Biochemist: The target is a ferredoxin from Bacillota, possibly just one domain of it, and the binder is an 86-residue miniprotein.

Target sequence: MKTLAELEEIRKKMQSKVNIREHGSNVTRIVVGMATCGIAAGARPVLNKIAEEVAKRNLKDVIVTQTGCIGICQYEPVVEVYVPGQEKVTYVKMTPEKAVRMVNDHIVNGNVVYEYTIGAVAK

Starting binder: GLFDIDGYDVLDMEITKGGVALLFKEDEYGEIYILPFPDDEFEDLAEFFEMILDELKENDLETYERSRDRVEEMIRELREWIAENQ

Predicted structure:
């Protein structure tokens, strides 16, 4: 049985994680398109894999969000990445396997996976 | 949503096959954030939800009655994961 002090420590830890503000200057944003076209193309497994990799790697300066508005259905699943100090990178036709590589190469090591970008695929 | 924490509306929770709890929350602008919790945090998260339910029961009975069933289910899901994957 946990003491009152131990329970309060758990409360503070968990509330801090839930209350994280998403508007810091050093925060990387990963946005997954979840419009109907994206869902049919498998966007949910991609979102889940990205979130798993962020958690398992303990990436503290990375937030993951979803949006309903994509506008480019033929390229779904679409993932947009905003790294502070870089131009937005748009990845297209993403899969869970490609998402693992994207997190490793781009998010952790800073190297954009150019073959997955819209510029490379749409050529 | 289920309950509010500091201006965020907590919408739901889902546990992935890989053992990560995804907490979905919505800010005042309608953007949905996914907060991942690895499985070594599941018991702490479950206890946090219990504390939230206790607070709601004391201070916001309407929300407690609306959200209790789903939050209790989320607590069970976290603890069942732990029991099945020890």
């Amino acid at each position: 049985m946990k003491t009152l002090a131990e329970l309060e420590e758990i409360r503070k830890k968990m509330q801090s994680k839930v209350n994280i503000r998403e508007h810091g200057s050093n925060v990387t944003r990963i946005v997954v398109g979840m419009a109907t076209c994206g869902i049919a193309a498998g966007a949910r497994p991609v979102l889940n894999k990205i979130a798993e990799e962020v958690a398992k790697r303990n990436l503290k300066d990375v937030i993951v969000t979803q949006t309903g508005c994509i506008g480019i259905c033929q390229y779904e699943p679409v993932v947009e990445v905003y790294v502070p100090g870089q131009e937005k990178v748009t990845y297209v036709k993403m899969t869970p396997e490609k998402a693992v590589r994207m997190v490793n190469d781009h998010i952790v090591n800073g190297n954009v996976v150019y073959e997955y970008t819209i510029g490379a695929v749409a050529k | 949503g289920l309950f509010d924490i500091d201006g965020y509306d907590v919408l739901d929770m889902e546990i992935t096959k890989g053992g990560v709890a995804l907490l979905f929350k919505e800010d005042e602008y309608g953007e949905i954030y996914i907060l991942p919790f690895p499985d070594d945090e599941f018991e702490d998260l479950a206890e946090f939800f219990e504390m939230i339910l206790d607070e709601l029961k004391e201070n916001d009975l309407e929300t407690y009655e609306r959200s209790r069933d789903r939050v209790e289910e989320m607590i069970r899901e976290l603890r069942e994961w732990i029991a099945e994957n020890q």

Where do they meet?

Structural biologist: The binder's sheet pairs with the target strand around V64 and Q66 and covers the helix bearing N48, A51, E52 and A55. The binder's first helix lies against another target helix, around I10 and M14. All structures and binding changes here are computed, not measured.

Biochemist: Does the binder edit D6→N hurt binding?

Structural biologist: No, predicted binding is essentially unchanged. This loop residue still touches target N19, and the amide adds a hydrogen bond to it, while binder I5 loses target Q15. The start remains the running best.

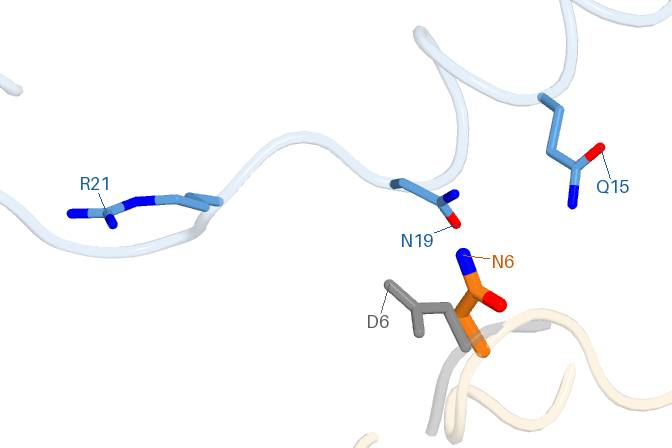
D6→N near target Q15, N19 and R21, with the old side chain gray, the new one orange and target residues blue. Each close-up shows one of several predicted models, with close polar atoms joined by dashes; some don't hold up in repeat predictions, and the text doesn't count them.

Biochemist: How would L22→W/E31→H change the interaction?

Structural biologist: It is predicted to weaken it greatly. Binder L22 rests on target N48 and A51, and binder E31 forms a salt bridge with target R29. The edited design cannot be placed reliably, so crowding by tryptophan and loss of the charge pair are only possible causes.

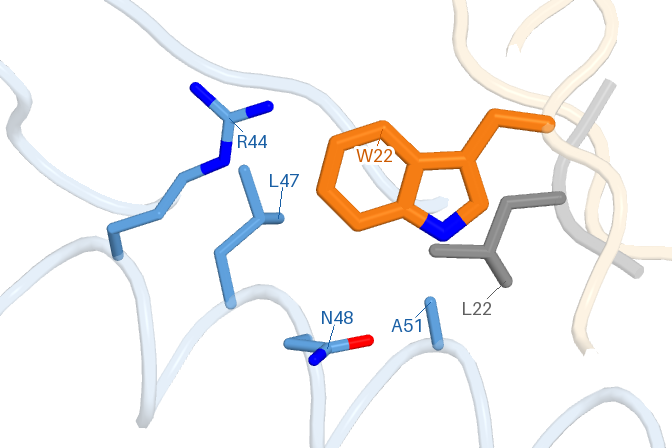
L22→W near target R44, L47, N48 and A51.

Biochemist: Would the M51→L design outcompete the running best?

Structural biologist: Plausibly not; they are predicted to be evenly matched. From the binder's helix, methionine reaches target L7 and R11. Leucine keeps only L7, suggesting that its reach to R11 is dispensable.

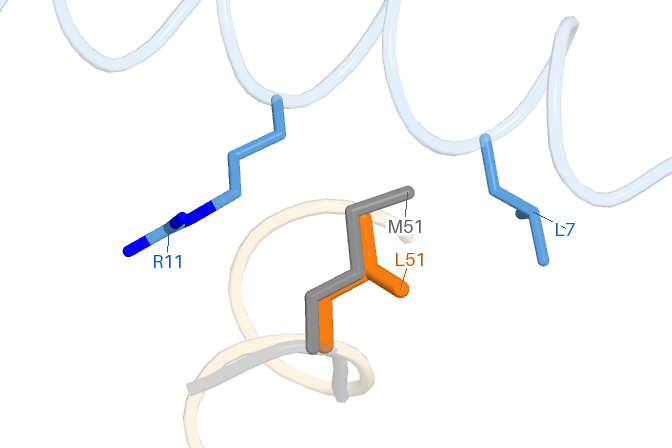
M51→L beside target L7 and R11.

Biochemist: I'm worried T16→H might wreck binding. Should I be?

Structural biologist: Yes, binding is predicted to worsen sharply. In the binder's second strand, threonine sits against target N48 and E52 and hydrogen-bonds to E52. Histidine gives no trustworthy arrangement, perhaps because its ring cannot fit where the small hydroxyl does.

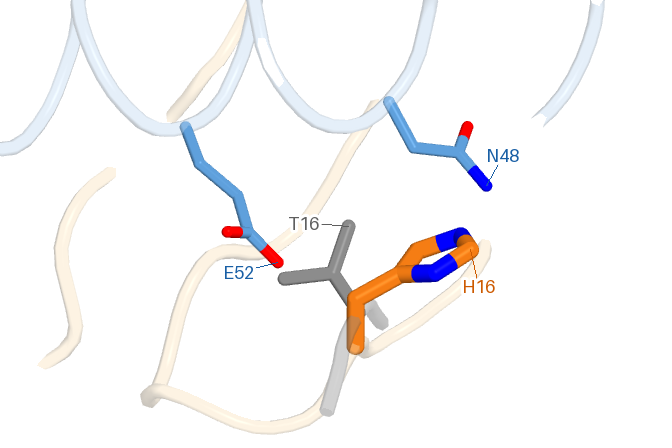
T16→H beside target N48 and E52.

Biochemist: Does I32→T weaken binding?

Structural biologist: No, modelled binding looks unaffected. Either residue in the binder's fourth strand lies against target Q66 and makes a backbone-to-backbone hydrogen bond with it. Both are beta-branched, which probably preserves the strand pairing.

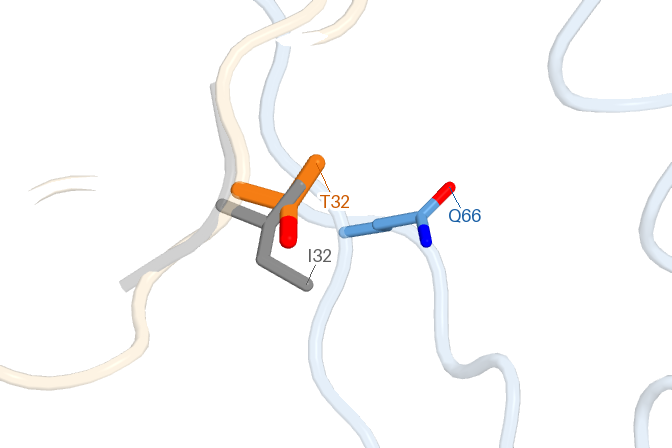
I32→T next to target Q66.

Biochemist: Does I34→V strengthen or weaken the complex?

Structural biologist: It strengthens the predicted complex, and this design becomes the running best. Also in the fourth strand, valine retains the packing with target L47 and V64 and the backbone bond to V64, but gives up T65 and Q66. Those losses don't explain a gain; possibly the smaller side chain lets the strands settle together.

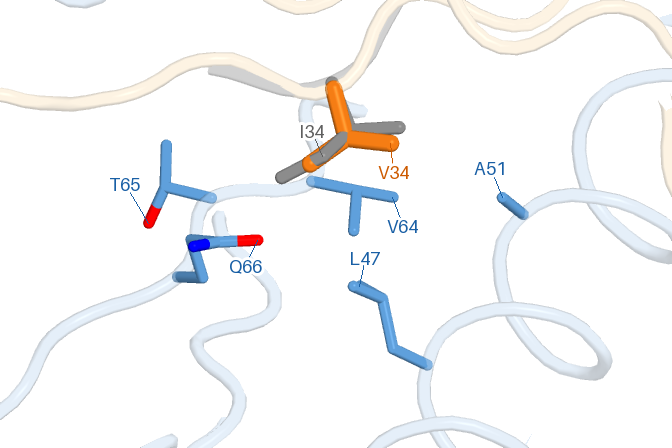
I34→V among target L47, A51, V64, T65 and Q66.

Biochemist: Does V20→L/F37→V hurt binding?

Structural biologist: Yes, badly, by prediction. Binder L20 keeps target E52 and A55 but loses K56. Binder F37 lies against target M14 and K17, whereas valine finds no lasting partner. Binder P36 and E41 also lose packing, though Y8 gains contacts. Removing the ring may uncover a nonpolar patch, but either edit could be responsible.

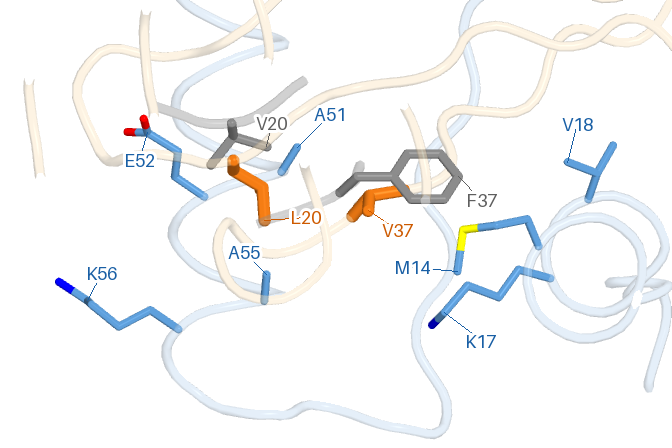
V20→L/F37→V with target M14, K17, E52, A55 and K56.

Biochemist: How would L35→I change the interaction?

Structural biologist: It likely wouldn't, according to the prediction, so leucine stays. In the fourth strand, leucine rests on target V18, while isoleucine merely grazes K17. That packing seems to contribute little.

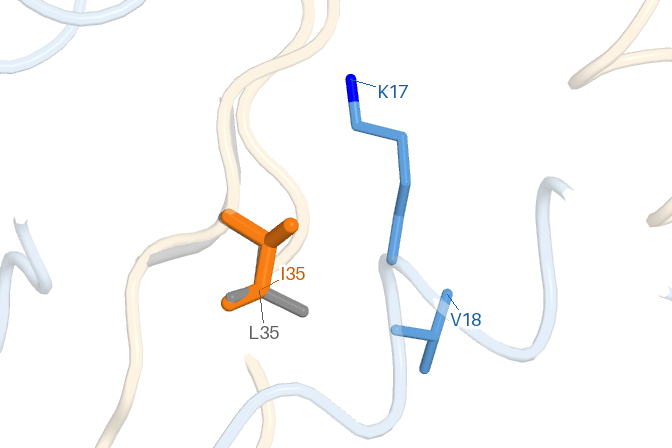
L35→I near target K17 and V18.

Biochemist: Would I32→L/F37→M outcompete the running best?

Structural biologist: No, it is expected to lose by a wide margin. Binder I32 pairs with target Q66, and binder F37 covers target M14 and K17, but the new complex is too uncertain to read. Both designs that replace F37 fare poorly, hinting that the ring matters, though neither isolates it.

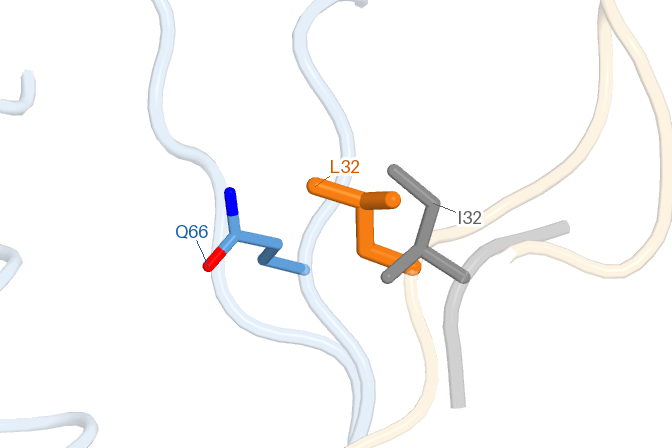
I32→L next to target Q66.

Biochemist: Should I worry that L22→M might wreck binding?

Structural biologist: No, it is predicted to enhance it, and the edit joins the running best. In the third strand, methionine touches target N48 and A51 as leucine does. Nearby, binder E14 gains a salt bridge with target R44, and binder F24 reaches target L47 and Q66. A flexible, unbranched chain may let these neighbours approach.

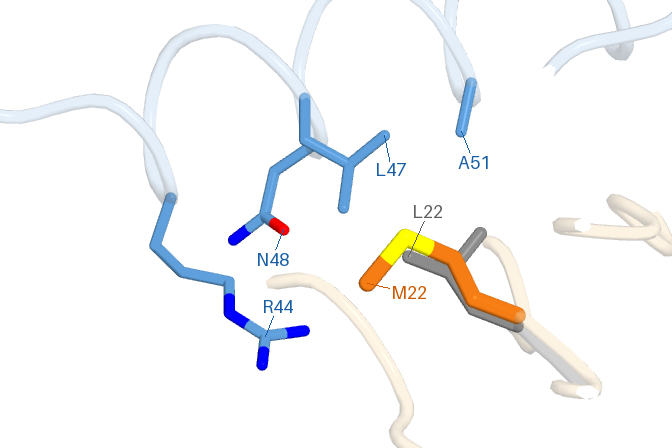
L22→M near target R44, L47, N48 and A51.

Biochemist: Does L35→I/E47→L weaken binding?

Structural biologist: No, computed binding strengthens, and both edits are carried forward. At binder helix position 47, leucine gives up glutamate's salt bridge to target K2 but still lies against K2 and I10. Binder I35 only brushes target K17 and V18, and binder F24 loses target L47. Since L35→I alone is neutral in an earlier design, E47→L is the likelier contributor, perhaps by giving target I10 a nonpolar partner.

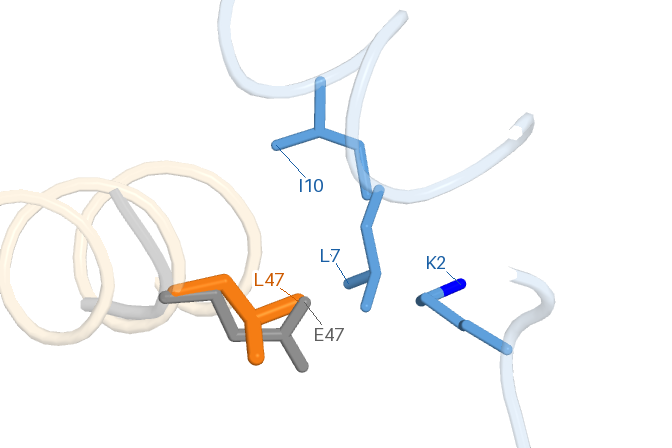
E47→L near target K2, L7 and I10.

Biochemist: Does M22→F/I35→V strengthen or weaken the complex?

Structural biologist: It weakens the modelled complex severely. Binder F22 adds target E52 to N48 and A51, and binder V35 meets target K17. However, binder T16 loses target N48, G18 loses its backbone bond to target E52, and F24 leaves target Q66. The rigid ring may push its neighbours away, though the two edits aren't separated.

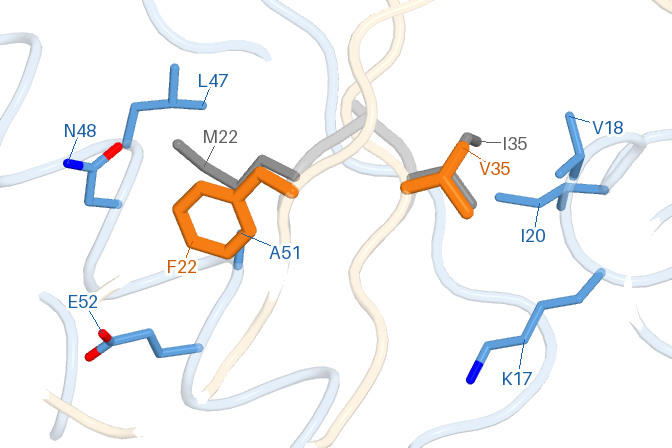
M22→F/I35→V with target K17, V18, N48, A51 and E52.

Biochemist: Does V20→N hurt binding?

Structural biologist: Yes, predicted binding falls steeply. Valine in the third strand covers target E52 and A55; asparagine keeps only E52. That glutamate also loses its packing with binder T16 and its bond to binder G18. A polar amide probably suits the methyl group of target A55 poorly.

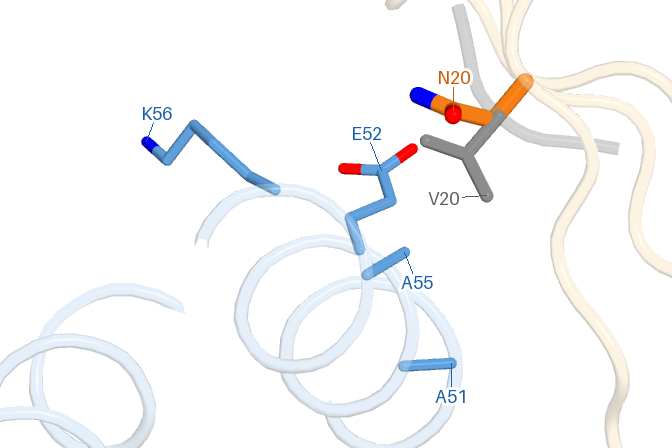
V20→N near target A51, E52, A55 and K56.

Biochemist: How would T16→G/M22→L change the interaction?

Structural biologist: It would be much weaker, the prediction says. Glycine loses threonine's hydrogen bond to target E52 and its contact with N48, hardly reaching E52 at all. Leucine still meets target N48 and A51, but binder P36 and P38 lose target V54 and A55, respectively. M22→L undoes an earlier gain, so both edits may contribute.

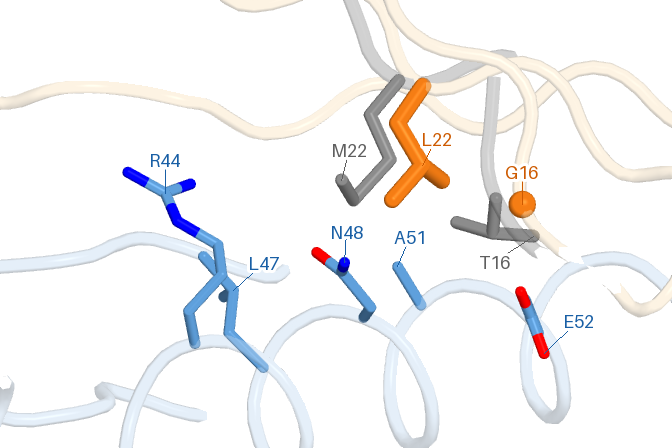
T16→G/M22→L with target R44, L47, N48, A51 and E52.

Biochemist: Would P36→M/F48→E outcompete the running best?

Structural biologist: No, it is predicted to lose. Binder M36 keeps target A51 and V54, trades A55 for V64, and adds a backbone hydrogen bond to K17. In the binder's helix, E48 keeps target R11 and M14 and forms a salt bridge with R11, but loses Q15. Binder V34 also loses target L47. The new polar bonds may not repay the loss of proline's rigidity or the aromatic surface.

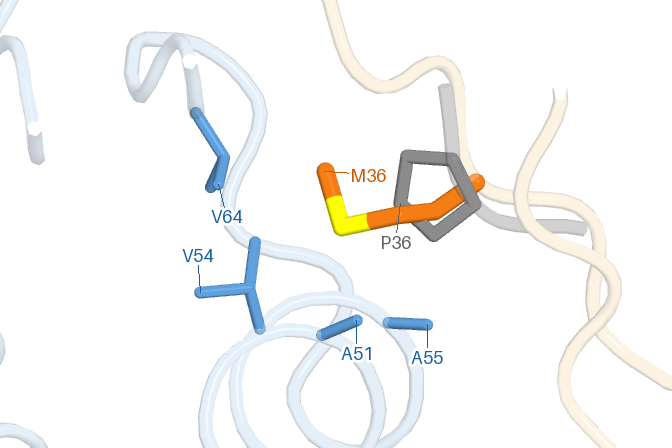
P36→M among target A51, V54, A55 and V64.

Biochemist: I'm worried D6→Q might spoil binding. Should I be?

Structural biologist: No, it seems to leave predicted binding alone, and the running best stands. Here the loop aspartate hydrogen-bonds to target Q15 and N19 and rests against N19. Glutamine keeps just the N19 bond, suggesting a tolerant position.

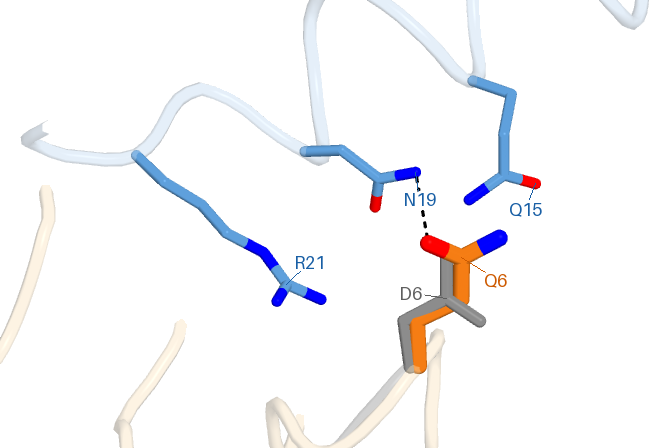
D6→Q near target Q15, N19 and R21.

Biochemist: Which design is best overall?

Structural biologist: The one carrying L22→M/I34→V/L35→I/E47→L. It is predicted to bind far better than the start, with a confidently modelled interface.

Its sequence: GLFDIDGYDVLDMEITKGGVAMLFKEDEYGEIYVIPFPDDEFEDLALFFEMILDELKENDLETYERSRDRVEEMIRELREWIAENQ

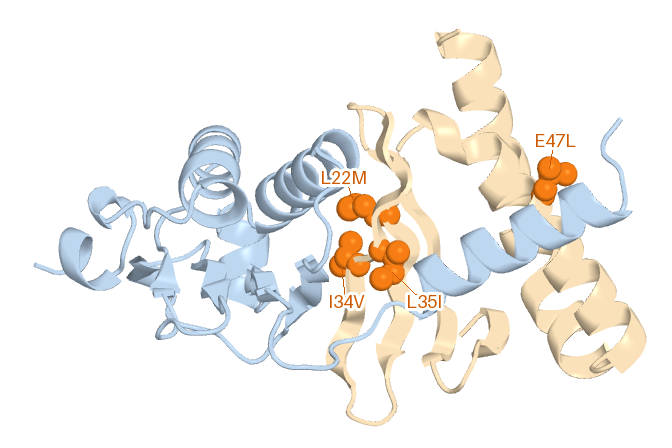
The whole final complex, with the target pale blue, the binder pale orange and the side chains that differ from the start as orange spheres.

Biochemist: So what does this target want from a binder?

Structural biologist: The predictions favor backbone pairing from binder positions 32 and 34 to target Q66 and V64, with isoleucine or threonine at 32 and compact valine at 34. Against the target helix from N48 to A55, they favor a small hydrogen-bonding threonine at 16, nonpolar valine at 20 and flexible methionine at 22. Around target I10 and M14, they lean toward nonpolar binder residues, L47, F37 and F48, though that evidence comes from paired edits, as does the case for keeping binder E31 and P36.

Binder positions 6, 35 and 51 tolerate the conservative edits tried singly. The predictions argue against histidine at 16 and asparagine at 20 and, less directly, against glycine at 16, aromatic rings at 22 and removing the rings at 37 and 48.